User: Which surface of Curlin, from an unclassified Halomonas, does this 70-residue minibinder cover?

Target: MKLRLDHKAIKLATIAVLASGFPLMSLTSVAMAGDDLSGNAELSVASDNALFIQQARIEQIGSNNAARTYQVGSYNSSSILQIGSGNQGSISQLGSGHDAGILQAGGYLEARITQQGYGHSGNIVQKGFGKEASITQHGVYGNANIQQLSTSRAPPVSVTQISRGSASVQVIQR

Starting binder: QNQQMREAILEILAEIEEENPRNSPLSQQEMERIKQALERFMNFFQNSQTRRRRRRRRRRRRRRRRRRRR

Predicted structure:
Amino acid sequence: MKLRLDHKAIKLATIAVLASGFPLMSLTSVAMAGDDLSGNAELSVASDNALFIQQARIEQIGSNNAARTYQVGSYNSSSILQIGSGNQGSISQLGSGHDAGILQAGGYLEARITQQGYGHSGNIVQKGFGKEASITQHGVYGNANIQQLSTSRAPPVSVTQISRGSASVQVIQR
Amino acid sequence: QNQQMREAILEILAEIEEENPRNSPLSQQEMERIKQALERFMNFFQNSQTRRRRRRRRRRRRRRRRRRRR
């Protein structure tokens, strides 16, 4: 089954999970949420695929927030929380055992996490307005965290990590 | 470090809890939904770090066993 989204589906959170009793296969989980409702709109999307233990959560509070989670593999977990207006968040997890979190509180914030391999943990926390952050992880067992907490604009942050075991990076802007 | 990330999330929660509904563009109901969502995100982060610590301990044990065996 192939998930197809158009302009009308952007107004609704859509989660598609393929599950099979077939021998172990990569699962594709897609969670997309867009909110162009004005005012106090809230959208919460959650999926729990117990057969392959993958989880994705998208919570949007406010207006004109956009979020996407793309999971291929197994044992991947993601969470996107957007509070405010015009925020964009994207998580892509390819492989197994990845954890990724995006928290955006404010406006016109952009965050992207891409994980490939096994066992990565990546988190982005953004507060304020007009900030950009990106994490790209390859290899195994990488840990990367970005915090953009300043009261003023901050330069974009991009972390690319290639880990063979225990790499850890933390970027904090205050 | 897990402590610094937890502090960042709690800082955002505290700022929301300090808002007076009469002085905020957010209603009391919206503030409560935001607080609950932040708590769920904190739980996700904590669970993720617990799994990471357990995997690191198993990896260290396997490396030490291989070194002891030659």

Reply: Its two helices lie across a face of β-strands, covering a hydrophobic patch around target Ile61, Leu81, Ile83 and Leu103 and the polar residues beside it. All structures and outcomes here are predictions, with no measurements behind them. Each mutant is built on and compared with the incumbent, the best design so far.

User: What do the binder replacements Gln49→Asp and Arg52→Asp do?

Reply: In the second helix, Gln49 hydrogen-bonds to target Ser121 and Arg52 rests against target Asn143. Predicted affinity is lower. Neither aspartate holds a steady contact, perhaps because both are too short.

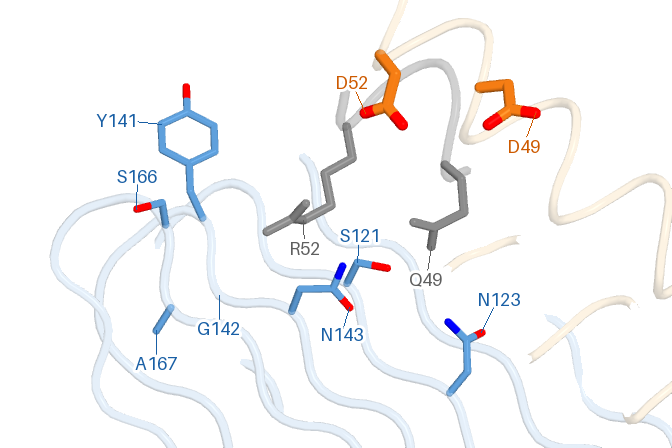
Gln49→Asp and Arg52→Asp near target Ser121 and Asn143, with old side chains gray, new ones orange and target residues blue. Dashes in these pictures mark polar contacts in a single prediction; the text goes by what most predictions agree on, which may be fewer bonds.

User: And Phe44→Trp with Arg52→Tyr?

Reply: Phe44 covers target Ser77, Ser78, Ser79 and Ala100, while Arg52 meets target Asn143. The pair is computed to be favorable, and this mutant becomes the incumbent. Trp44 hydrogen-bonds to target Ser77 and extends over Asp99 and Gly101. Tyr52 lies against target Ser121, Tyr141, Gly142 and Asn143, bonding to the Tyr141 backbone. Broad rings with polar groups plausibly suit this surface rich in small residues, though neither replacement is tested alone.

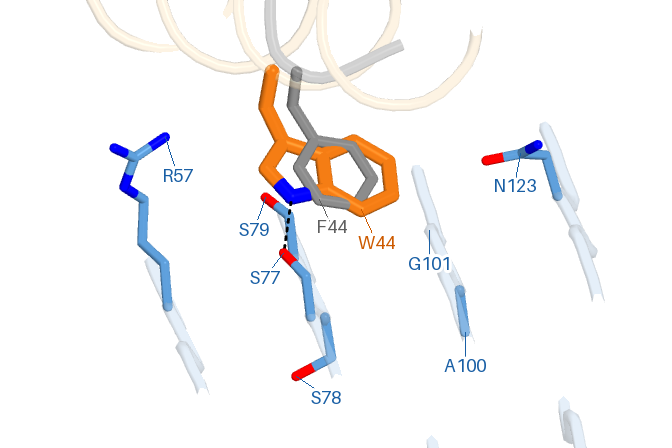
Phe44→Trp with target Ser77, Ser79 and Gly101.

User: How about Glu11→Asp and Ser48→Leu?

Reply: Glu11, in the first helix, forms salt bridges with target Lys127 and Arg174; Ser48 touches target Asp99. This mutant has lower predicted affinity. Leu48 keeps its contact, but Asp11 loses both bridges, suggesting that the charge needs glutamate's reach. Binder Arg51 and Tyr52 also lose contacts, so the cause may be shared.

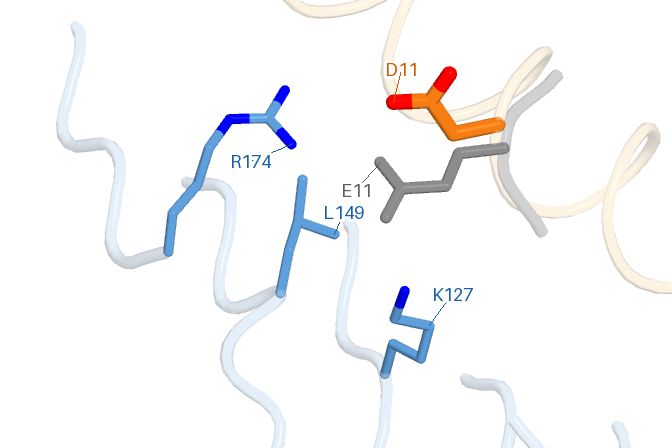
Glu11→Asp with target Lys127 and Arg174.

User: What about Thr50→Ala and Arg56→Glu?

Reply: Thr50 has no steady partner, and Arg56 leans on target Tyr141 and Ser166. Predicted affinity is about the same, so the incumbent stays. Glu56 gives up target Tyr141 but hydrogen-bonds to Ser166, possibly an even trade.

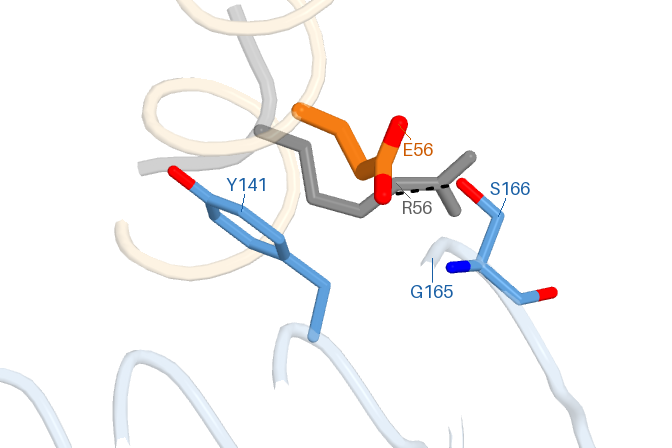
Arg56→Glu with target Tyr141 and Ser166.

User: And Arg56→Gln together with Glu15→Met?

Reply: Arg56 has those same loop contacts, and Glu15 pairs with target Lys127. The prediction hardly moves. Gln56 hydrogen-bonds to target Ser166, while Met15 touches target Lys127 without a salt bridge, so that bridge appears dispensable.

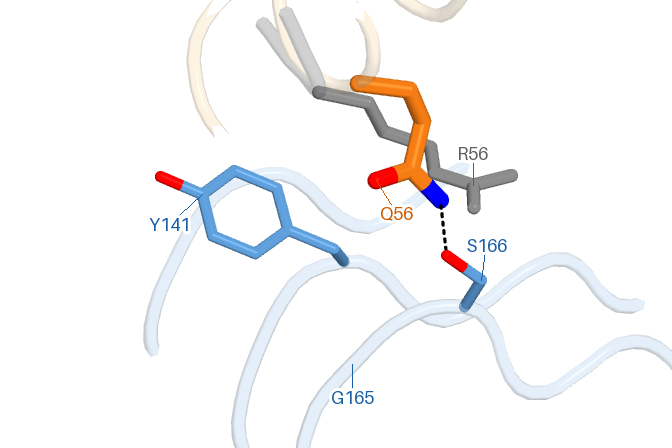
Arg56→Gln beside target Tyr141, Gly165 and Ser166.

User: What happens with Ile12→Met and Ile34→Trp?

Reply: Ile12 sits on target Leu103 and Ala105, and Ile34 on target Ile61 and Ile83. The combination is computed to be unfavorable. Met12 trades target Ala105 for Lys127, Trp34 keeps its partners, and binder Glu11 loses its bridge to target Lys127. The longer or bulkier side chains may disturb how the first helix sits.

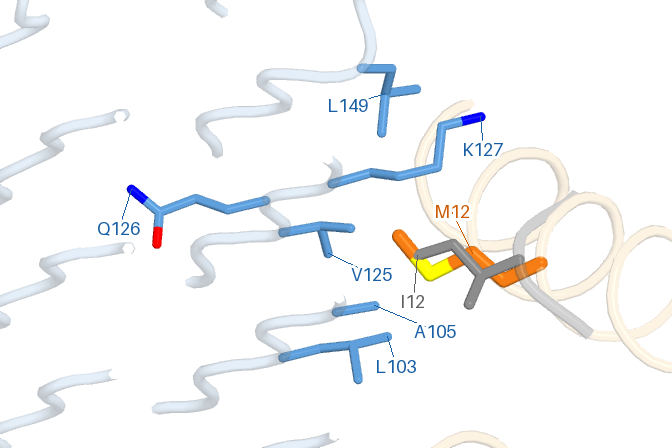
Ile12→Met among target Leu103, Ala105 and Lys127.

User: How do Arg40→His and Arg55→Leu fare?

Reply: Arg40 forms a salt bridge with target Glu59. Arg55 forms one with target Asp99 and bonds to the Gly97 and Gly119 backbones. Computed affinity is essentially unchanged. His40 hydrogen-bonds to target Arg57, and Leu55 meets target Leu51 and Gly97, which may offset the lost bridges.

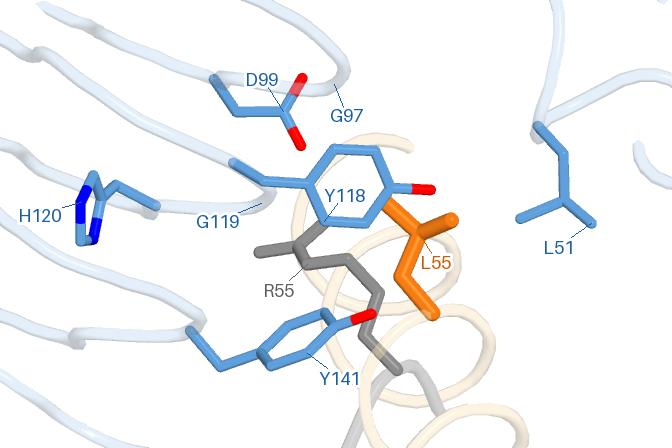
Arg55→Leu with target Leu51, Gly97 and Asp99.

User: And Met5→Ile with Tyr52→Leu?

Reply: Met5 spans target Asn123, Val125, Asn145 and Gln147, and Tyr52 reaches from target Ser121 to the Tyr141 loop. The pair is computed to be neutral. Ile5 retains target Asn145 and Gln147, and Leu52 target Ser121 and Asn143. New first-helix contacts with target Leu3 and Ile83 may compensate for the reduced coverage.

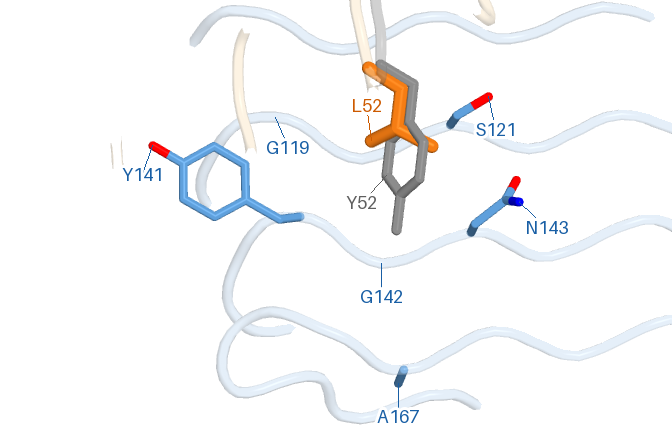
Tyr52→Leu near target Ser121, Tyr141 and Asn143.

User: What of Ala37→Tyr and Arg40→Tyr?

Reply: Ala37 touches target Leu81, and Arg40 pairs with target Glu59. Predicted affinity stays level. Tyr37 adds target Glu59, Ile61 and a hydrogen bond to Glu42, while Tyr40 lies against target Arg57. There seems to be room for rings, but the extra contacts bring no net gain.

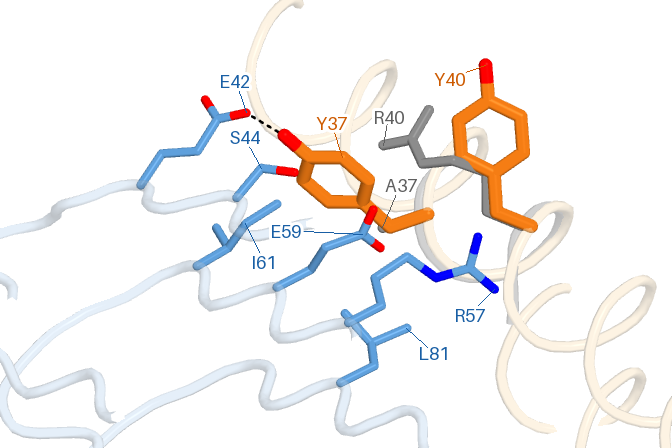
Ala37→Tyr and Arg40→Tyr with target Glu42, Arg57, Glu59 and Leu81.

User: And Arg33→Lys with Arg40→Asn?

Reply: Arg33 grazes target Ile61, and Arg40 has its bridge to target Glu59. There is no appreciable change in predicted affinity. Lys33 meets target Ile10 and Asn40 makes only faint contact, again suggesting that this bridge contributes little.

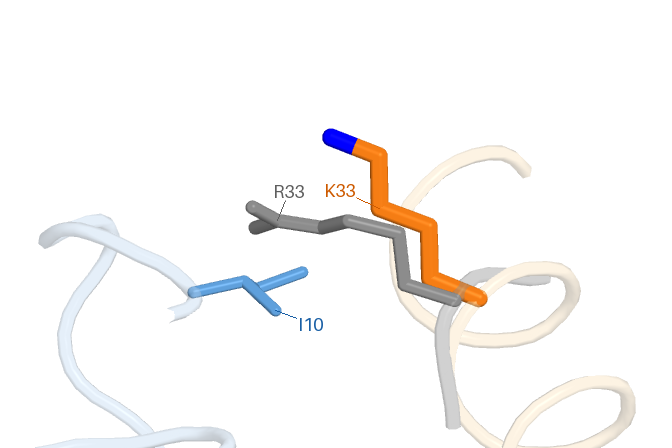
Arg33→Lys beside target Ile10.

User: What do Gln1→Tyr and Phe41→Val do?

Reply: Gln1, at the binder's tip, touches target Gln170. Phe41 covers target Ser79, Leu81, Gly101, Ile102 and Leu103. The mutant is computed to roughly match the incumbent. Val41 keeps only target Leu81, but Tyr1 hydrogen-bonds to target Asn123 and binder Phe45 now reaches target Gly101, perhaps making up the loss.

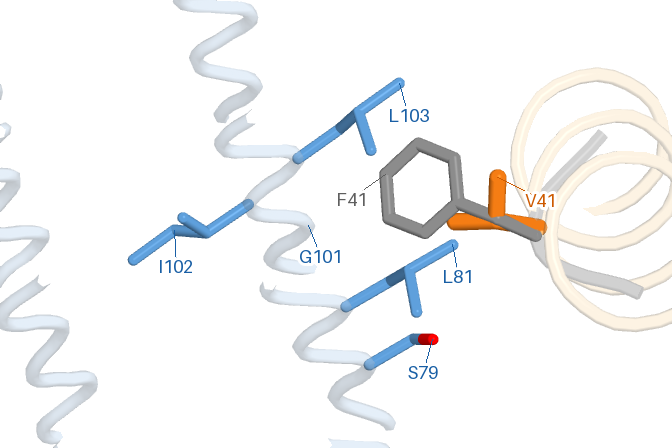
Phe41→Val over target Ser79, Leu81 and Leu103.

User: How about Ile12→Thr with Phe41→Met?

Reply: Ile12 contacts target Leu103 and Ala105, and Phe41 shares that leucine at the center of the site. Predicted affinity comes out lower. Both new residues lose target Leu103 while keeping their other partners. Since valine is tolerated at binder position 41, suspicion falls on the smaller, more polar Thr12, though it is not isolated.

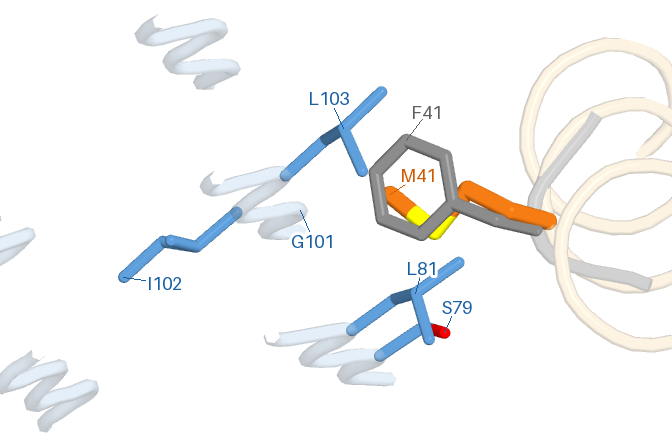
Phe41→Met over target Leu81, Gly101 and Leu103.

User: And Gln1→His with Gln4→Thr?

Reply: Both glutamines touch target Gln170, and Gln4 also hydrogen-bonds to it and meets target Ile172. The computed effect is negligible. Those contacts fade, while Thr4 keeps a backbone hydrogen bond with target Gln147. These side chains probably matter little.

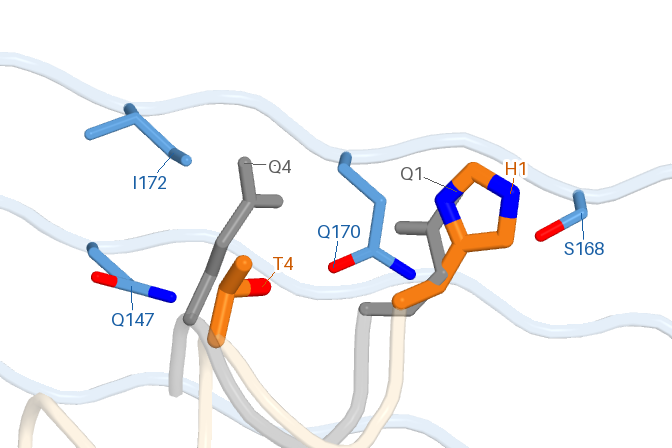
Gln1→His and Gln4→Thr near target Gln147, Gln170 and Ile172.

User: What about Ile34→Val and Ser48→Ala?

Reply: Ile34 rests on target Ile61 and Ile83, and Ser48 on target Asp99. Predicted affinity holds steady. The smaller residues keep all these partners, which likely explains the tolerance.

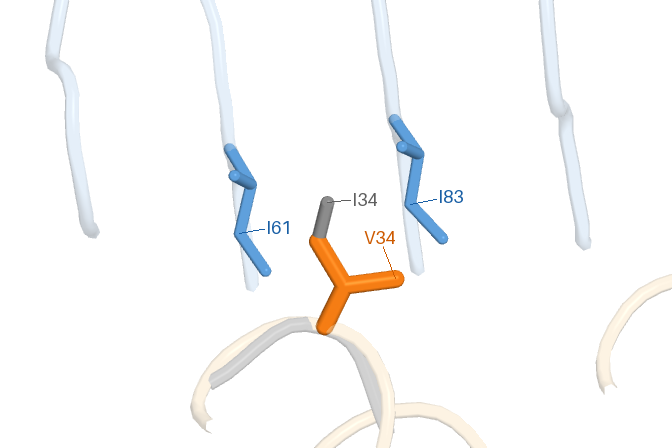
Ile34→Val with target Ile61 and Ile83.

User: How do Gln4→Leu and Trp44→Leu compare?

Reply: Gln4 bonds to target Gln170, while Trp44 bonds to target Ser77 and covers the neighboring strands. Modelled affinity is about equal to the incumbent's. Leu4 keeps only the backbone bond with target Gln147, and Leu44 just brushes target Arg57 and Ser79. The contacts do not explain why this is tolerated.

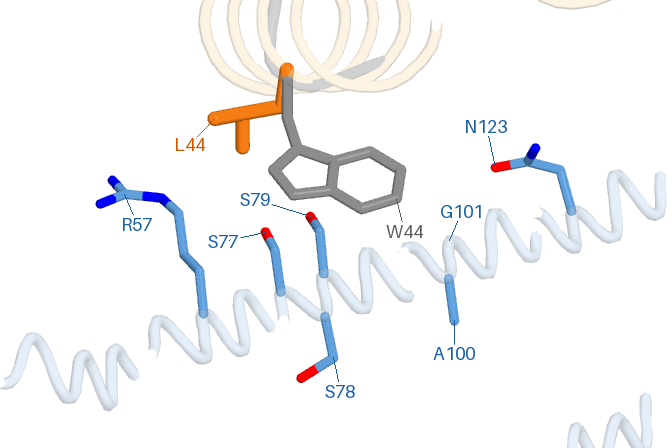
Trp44→Leu near target Arg57, Ser77 and Ser79.

User: And Ala8→Gly with Arg40→Phe?

Reply: Ala8 sits against target Gln147 and Leu149, and Arg40 pairs with target Glu59. Together they are computed to be neutral. Gly8 nearly loses touch, and Phe40 lies against target Arg57. Both positions seem permissive.

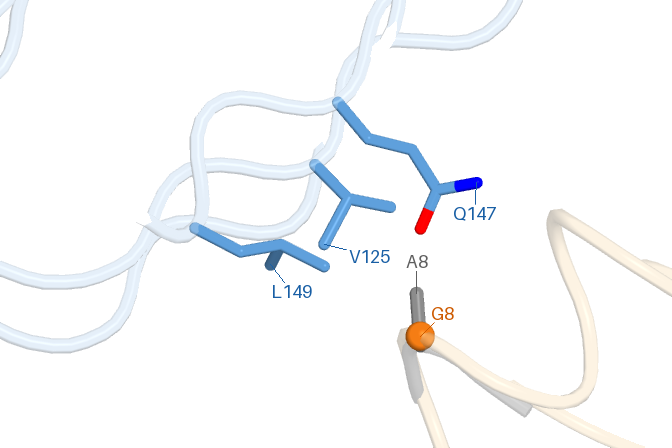
Ala8→Gly with target Val125, Gln147 and Leu149.

User: What happens with Pro21→Ala and Gln29→Glu?

Reply: Neither Pro21, in the first helix, nor Gln29, in the second, has a steady target contact. Predicted affinity is higher, and both replacements join the incumbent. The new residues also lack steady partners. Binder Glu15 gains a bond to the target Met1 backbone, while binder Gln4 and Met5 lose some packing, so the contacts offer no clear explanation. Removing proline may help the helix, but that is conjecture.

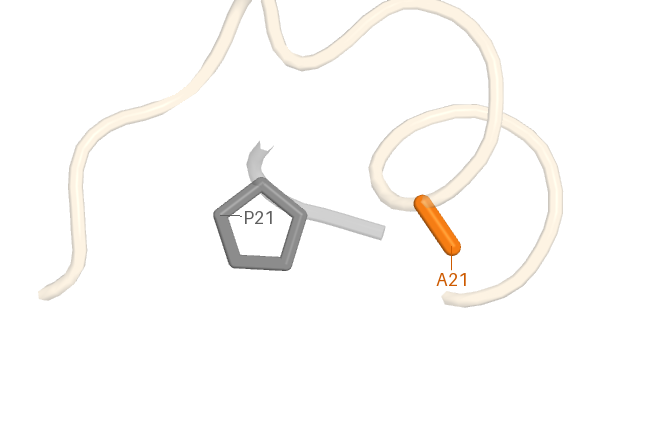
Pro21→Ala with the old binder laid onto the new pose and no target residue close enough to draw.

User: And Ile9→Arg with Glu30→Ile?

Reply: Ile9 presses on target Leu103, and Glu30 on target His7. Predicted affinity is far lower. Arg9 finds no steady partner, Ile30 only skims target Ile61, and binder Leu26 loses target Leu5. Placing a charge at the hydrophobic patch is a plausible cause, though the lost contacts with the target's N-terminal segment may also count.

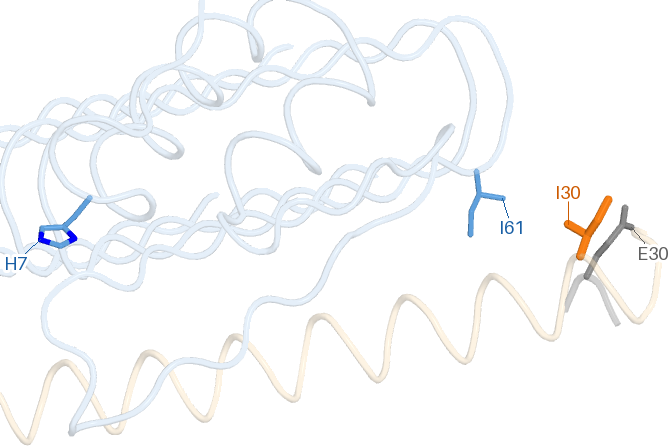
Glu30→Ile with target His7 and Ile61.

User: Which design is best overall?

Reply: The incumbent carrying Pro21→Ala, Gln29→Glu, Phe44→Trp and Arg52→Tyr. Its predicted affinity is far higher than the starting binder's, and its interface is modelled with confidence.

Final binder: QNQQMREAILEILAEIEEENARNSPLSQEEMERIKQALERFMNWFQNSQTRYRRRRRRRRRRRRRRRRRR

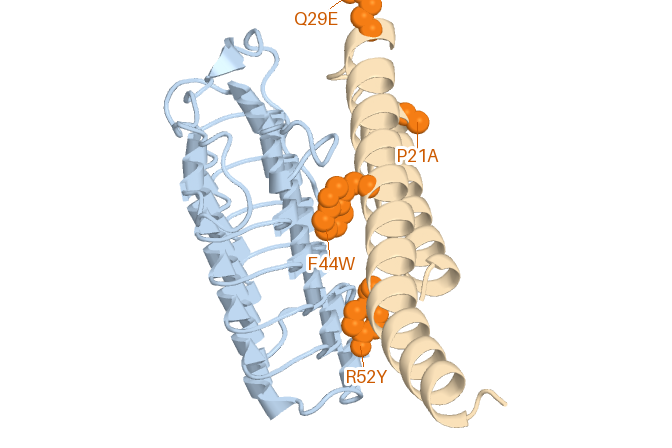
The whole final complex, with the target pale blue, the binder pale orange and side chains that differ from the start as orange spheres.

User: What does this target want from a binder?

Reply: The predictions favor hydrophobic side chains over target Ile61, Leu81, Ile83 and Leu103, supplied by binder Ile9, Ile12, Ile34, Leu38 and Phe41. Valine is tolerated at 34 and 41, and Leu38 is untested. At the edge, they favor binder Glu11, long enough to reach target Lys127 and Arg174. Binder Trp44 and Tyr52 are favorable together on the polar surface, although mutants with leucine at either position hold level. Binder Ala21 and Glu29 help as a pair without direct contact, while positions 1, 4, 40 and 56 accept varied chemistry.

In the binder, the predictions argue most strongly against Arg9 with Ile30. They also disfavor mutants with methionine or threonine at 12, tryptophan at 34, methionine at 41, leucine at 48, or aspartate at 11, 49 or 52. All these replacements come in pairs, so blame for any single one remains an inference.